# Side-chain replacements in a minibinder against acylphosphatase

The target is an acylphosphatase from Rhodospirillales.

Target sequence: MKATHLIITGRVQGVGFRDWLAGEAHRLGLAGWVRNIGHDQVEALIAGETSAVEECLRTCRRGPPLASVKSITDANAQPPAEAGFHKLASRPHA

Starting binder: MLEDIDEILRELRKEFRKAKRRGDRDLYNEVKVALEFLRKIRKMMDSGKYDEAVKLILFVYRRAPMFFYSIPDNDELKRAMRRLIRKAERYMR

Structure prediction before any mutation:
């Protein structure tokens, strides 16, 4: 089991990224959350089977069709407190 | 499909004004991207690229369906988007 924190930078807001990632998380059996940060970032926590987390990370490099992902920063993280995968309110930044 | 696209564009322009008035950055970005996309589709259809436009609608829908329904609290917009998608699917059968 693995939990990974992601910062996804690029044209990633307004393109359906959060809903797309929630769909990927359901497909892959992942728990966690996703939210917008600032104007050009999506922050996520994805947790579950290591192979599923790695697959999700691979698909995030593409994103939904209208996204343009410039970079992904990933790091090991603590598992989420809540079960399931949730869309959270946007934040201005850290 | 053109009538549905024109209705969607009218509703998106209303939502764009709403987002500006409220200073709602998330709504602004969602509406801006949707406007850009639907304007591109309309332009493609006007220039005779009807098949290509429909294929693009369906490509986006199949990979990110919630893109078409992300704007909250506008039933007219949601209904027009549903009609657009259904007509696009029939066209490609």
């Amino acid at each position: 089991m693995k939990a990974t924190h992601l910062i996804i930078t690029g044209r990633v807001q307004g393109v359906g990224f959060r809903d797309w990632l929630a769909g990927e998380a359901h497909r892959l059996g992942l728990a966690g959350w996703v939210r917008n940060i600032g104007h050009d970032q999506v922050e996520a926590l994805i947790a579950g089977e290591t192979s599923a987390v790695e697959e999700c990370l691979r698909t995030c490099r593409r994103g939904p069709p209208l996204a343009s992902v410039k970079s992904i920063t990933d790091a090991n993280a603590q598992p989420p407190a809540e079960a399931g995968f949730h869309k959270l309110a946007s934040r201005p930044h850290a | 499909m053109l009538e549905d696209i024109d209705e969607i564009l009218r509703e998106l322009r209303k939502e764009f004004r709403k987002a500006k008035r409220r200073g709602d950055r998330d709504l602004y970005n969602e509406v801006k991207v949707a406007l850009e996309f639907l304007r591109k589709i309309r332009k493609m259809m006007d220039s005779g690229k009807y098949d290509e436009a429909v294929k693009l609608i369906l490509f986006v829908y199949r990979r990110a369906p919630m893109f078409f329904y992300s704007i909250p609290d506008n039933d007219e917009l949601k209904r027009a988007m549903r009609r657009l998608i259904r007509k696009a699917e029939r066209y490609m059968r």

All structures and outcomes here come from comparing computed models of the complex, and none is measured.

## Step 1: F67M

F67M ranks far worse than the starting design. Phe67, in the binder's fourth helix, rests against the target's Val15 and Leu66, whereas the methionine variant cannot be placed reliably on the target. This hydrophobic patch probably suits a broad, rigid ring better than a flexible chain.

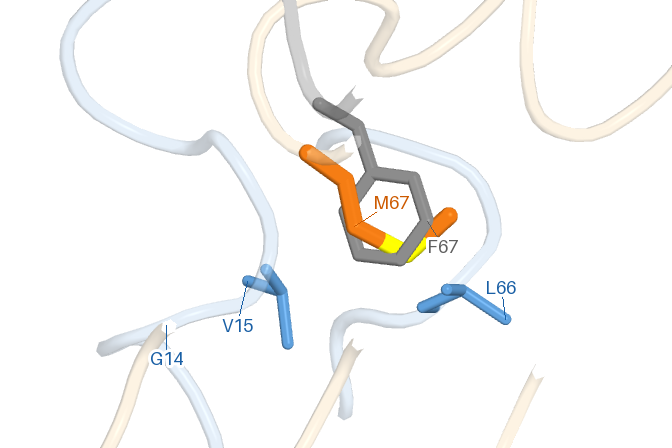
F67M is overlaid on the earlier pose near target Gly14, Val15 and Leu66, with the old side chain gray, the new one orange and target residues blue. Throughout, dashed lines are the polar contacts of just the one model drawn; the text counts only contacts that most of the models share.

## Step 2: E36R

E36R is predicted to be strongly deleterious. Glu36, in the binder's second helix, has no consistent target contact, yet arginine here leaves the binding mode uncertain. The target's Arg11 lies nearby, so repulsion between positive charges is a plausible cause.

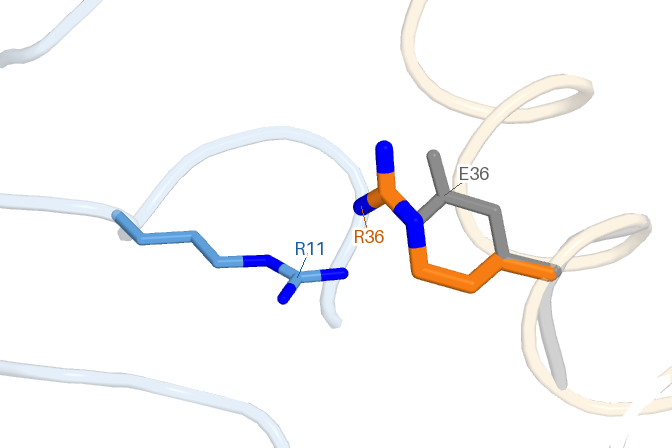
E36R is superimposed on the earlier pose beside target Arg11.

## Step 3: V33Y

With V33Y, the design ranks worse. Val33, in the binder's second helix, fits against Gly14 and Val15 of a target loop, and no dependable pose emerges with tyrosine. The ring may be too bulky for a position so close to the target backbone.

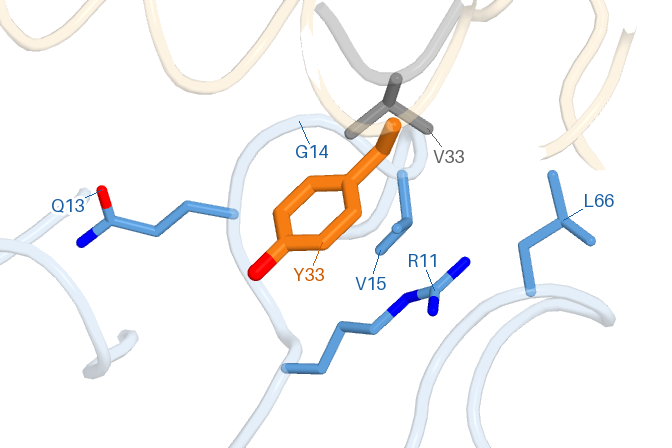
V33Y is shown with target Arg11, Gln13, Gly14, Val15 and Leu66.

## Step 4: E30W

E30W ranks far better and is carried forward. The binder's second helix gives up a salt bridge from Glu30 to the target's Arg18, and Trp30 only grazes the target's Gly14. Binder Val33 also gains contact with target Leu66. Nonpolar packing may be worth more here than the charge pair, though these modest contacts do not fully explain so large a gain.

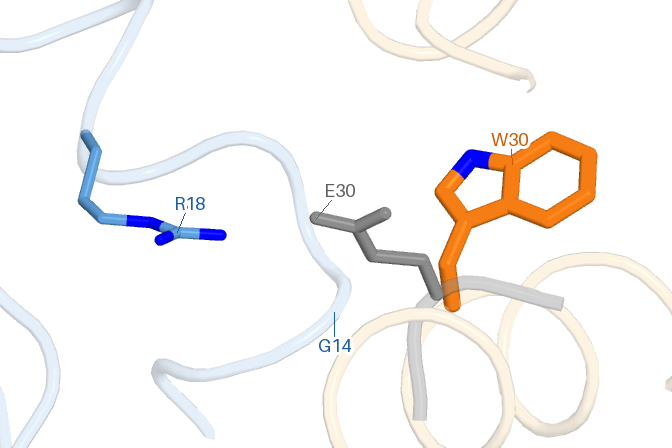
E30W appears beside target Gly14 and Arg18.

## Step 5: F59I

F59I ranks worse than the best design so far, which now carries E30W. In the binder's third helix, both side chains lie against the target's Pro65. Binder Val60 now reaches that proline too, and binder Arg63 gains a hydrogen bond to the backbone of target Gly63. These additions apparently fail to make up for the aromatic ring, generally a good partner for proline.

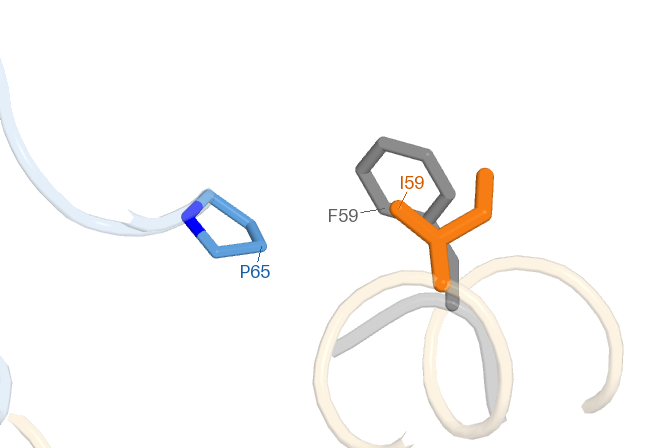
F59I is drawn with target Pro65.

## Step 6: V33N

The prediction for V33N is strongly deleterious. Binder Asn33 keeps valine's contacts with target Gly14 and Val15 and adds hydrogen bonds to the target backbone at Gln13 and Gly14, but loses Leu66. The bonds may not repay the cost of stripping water from an amide. Together with V33Y, this suggests a need for a compact, nonpolar residue.

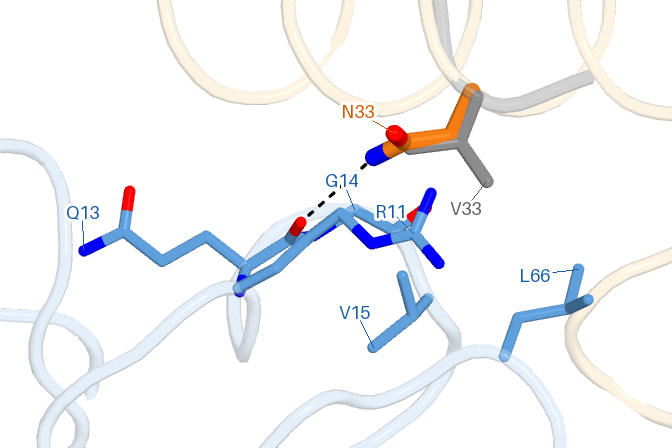
V33N is shown among target Arg11, Gln13, Gly14, Val15 and Leu66.

## Step 7: F37M

F37M ranks far worse. Phe37, in the binder's second helix, leans on the target's Leu66, and with methionine the complex has no trustworthy arrangement. As at binder position 67, hydrophobicity alone seems insufficient without the ring's shape.

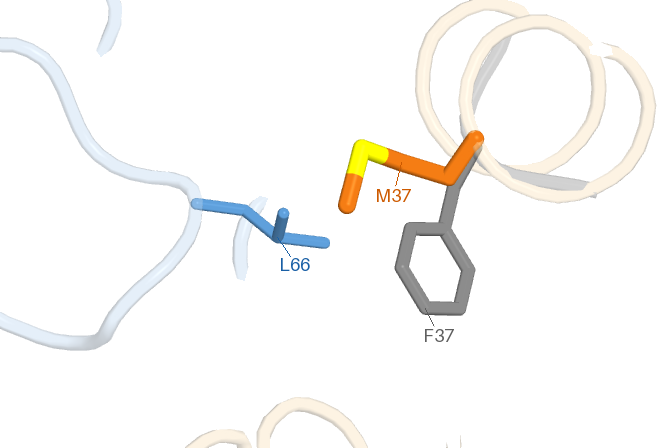
F37M is laid onto the earlier pose next to target Leu66.

## Step 8: R63D

R63D is predicted to be highly deleterious. Arg63, in the binder's third helix, lies against the target's Pro65, while the aspartate variant has no reliable placement. Aspartate lacks arginine's long aliphatic stem and reverses its charge, and either change could be responsible.

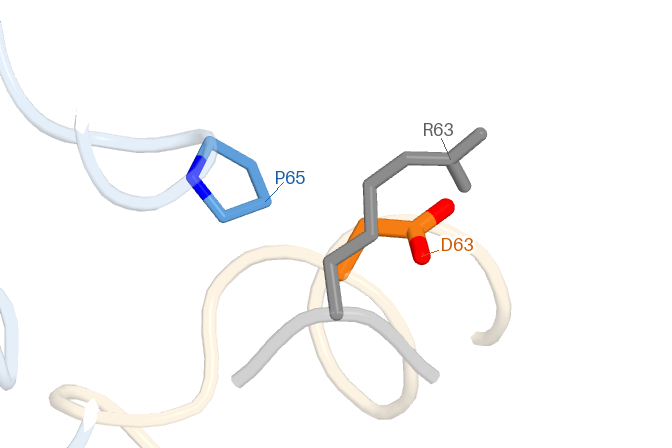
R63D is overlaid on the earlier pose with target Pro65.

## Step 9: A64N

A64N ranks better and joins E30W in the best design so far. Ala64, in a binder loop, only brushes the target's Pro64 and Pro65. Asparagine hydrogen-bonds to the target backbone at Val15 and Gly16 and settles against target Trp20 and Pro64, while binder Val60 gains contact with Pro65. The amide appears to fill spare room where backbone partners are within reach.

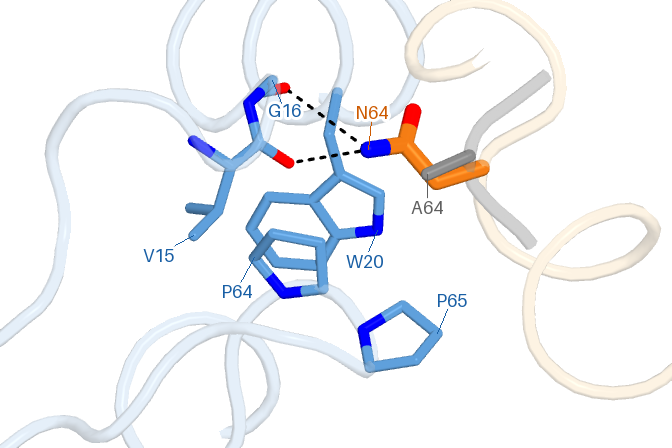
A64N is shown with target Val15, Gly16, Trp20, Pro64 and Pro65.

## Step 10: D75E

D75E is predicted to be neutral and is not kept. At this position in the binder's fifth helix, neither acid makes a lasting target contact, so a longer chain with the same charge presumably matters little.

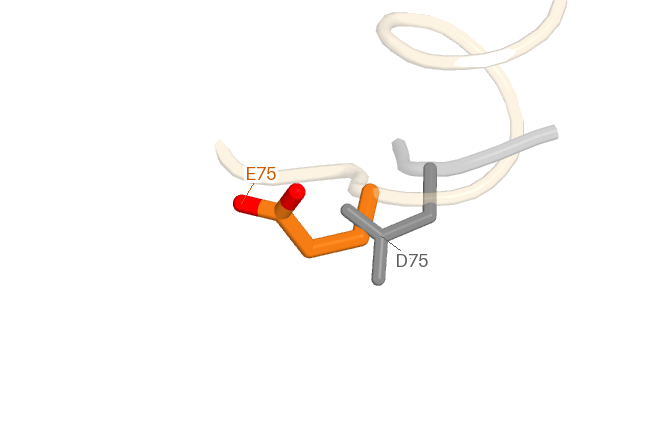
D75E is shown with no target residue close enough to draw.

## Step 11: N64V

The replacement N64V ranks worse. Valine in the binder loop touches target Gly16 but loses asparagine's backbone hydrogen bonds and its packing with target Trp20 and Pro64. A new contact between binder Asn29 and target Gln13 does not offset the change. This supports the idea that the amide matters, and Asn64 stays.

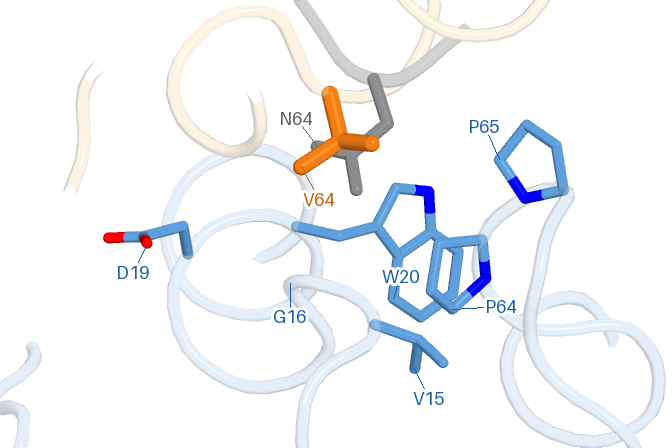
N64V appears with target Val15, Gly16, Asp19, Trp20, Pro64 and Pro65.

## Step 12: I71E

I71E is predicted to be beneficial and is retained alongside E30W and A64N. Neither residue at this binder loop position contacts the target consistently. Elsewhere, binder Val33 loses its contact with target Leu66, and binder Ser70 its hydrogen bond to target Asp19. The contacts do not explain the improvement.

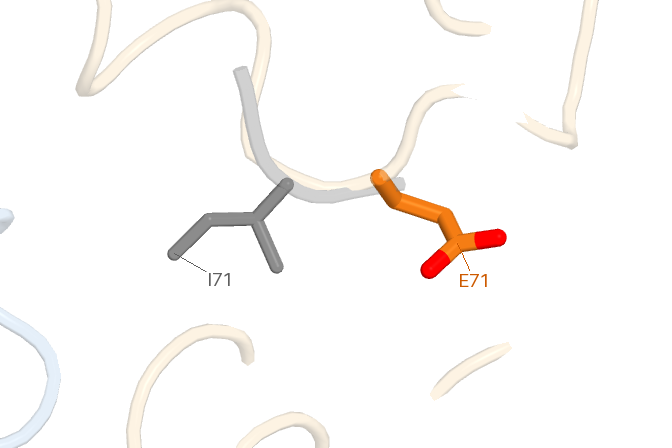
I71E is drawn without target residues, as none is near enough.

## Step 13: L56R

L56R ranks about level with the best design so far and is not adopted. Neither leucine nor arginine engages the target steadily from this spot in the binder's third helix, which may be why the added charge is tolerated.

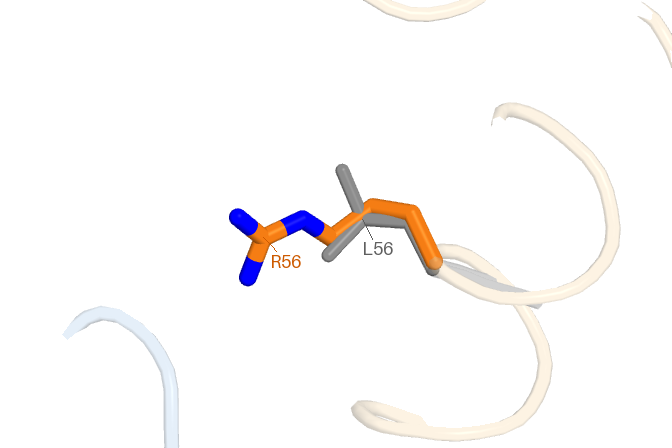
L56R is shown with no target residue in drawing range.

## Step 14: F37V

With F37V, the design ranks far worse. Binder Val37 still touches target Leu66, as phenylalanine does, and binder Glu71 gains a salt bridge to target Arg18. Since both methionine and valine fare badly here, the leucine probably needs the wider cover of a ring.

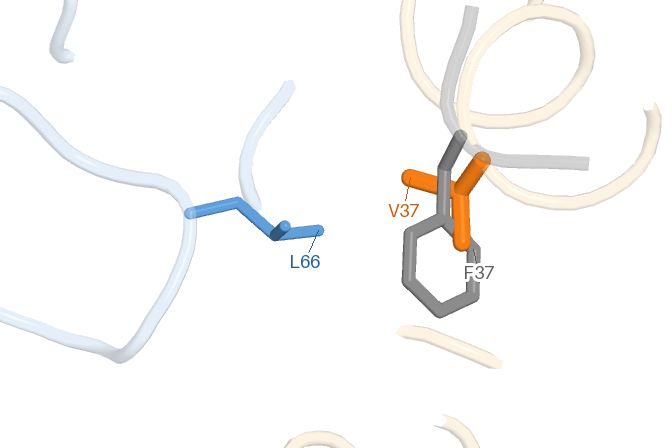
F37V is drawn beside target Leu66.

## Step 15: F59W

F59W is predicted to be neutral, so the binder keeps Phe59. Tryptophan preserves the contact with target Pro65, and binder Arg25 gains a hydrogen bond to the backbone of target Gly38. Set against F59I, this suggests that an aromatic face matters and a larger one adds little.

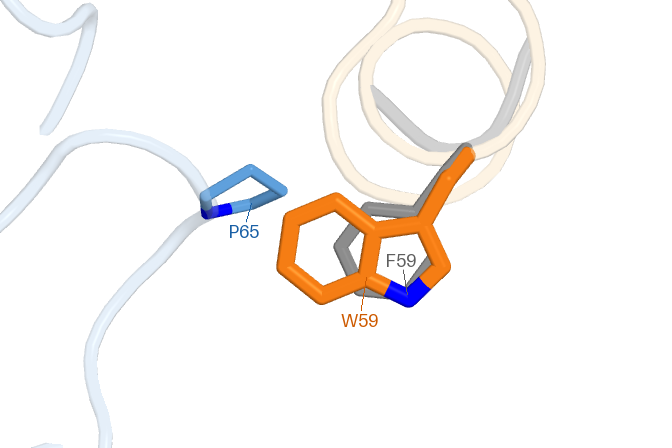
F59W appears next to target Pro65.

## Step 16: F16Y

F16Y leaves the ranking essentially unchanged and is not carried forward. Neither ring in the binder's first helix makes a persistent target contact, so the added hydroxyl likely has no bearing on the interface.

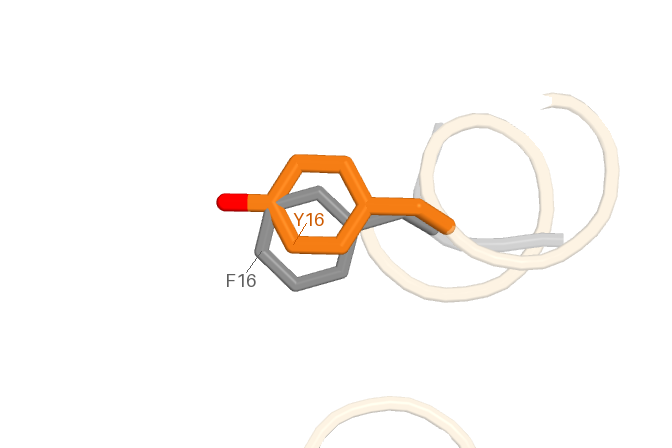
F16Y is shown with no target residue near enough to include.

## The design with E30W, A64N and I71E

The best design overall carries these three replacements. It ranks far better than the start, and its interface is predicted with confidence.

Final binder: MLEDIDEILRELRKEFRKAKRRGDRDLYNWVKVALEFLRKIRKMMDSGKYDEAVKLILFVYRRNPMFFYSEPDNDELKRAMRRLIRKAERYMR

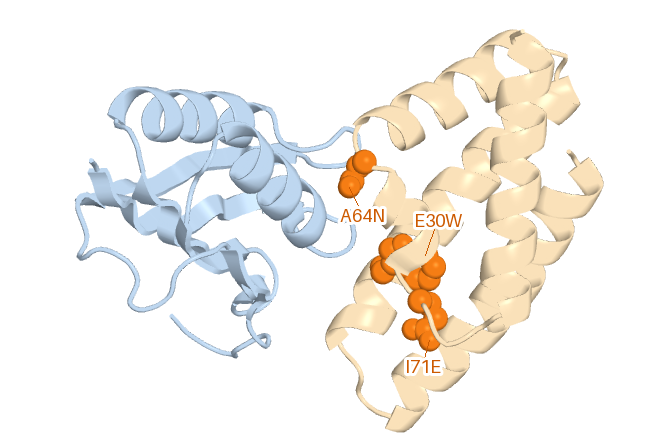
The final complex is shown with the target pale blue, the binder pale orange and side chains that differ from the start as orange spheres.

## What this target wants from a binder

The predictions favor nonpolar cover over two target loops, one bearing Gly14 and Val15, the other Pro65 and Leu66. The binder supplies it through phenylalanines at 37 and 67, an aromatic ring at 59, a compact valine at 33 and tryptophan at 30, with Val60 and the long Arg63 also resting on the target's Pro65.

Polar groups are favored in particular places. Asparagine at binder position 64 reaches the target backbone and outranks both alanine and valine. In the final model, binder Glu36 pairs with target Arg11, and binder Asp26 with target Arg18. Glutamate is also preferred to isoleucine at binder position 71, for unclear reasons.

The models argue against trading interface rings for methionine or branched aliphatic residues, putting a bulky or polar residue at binder position 33, and reversing the charge at 36 or 63. An extra hydrogen bond or salt bridge is a poor guide on its own, since several variants gain one and still rank worse.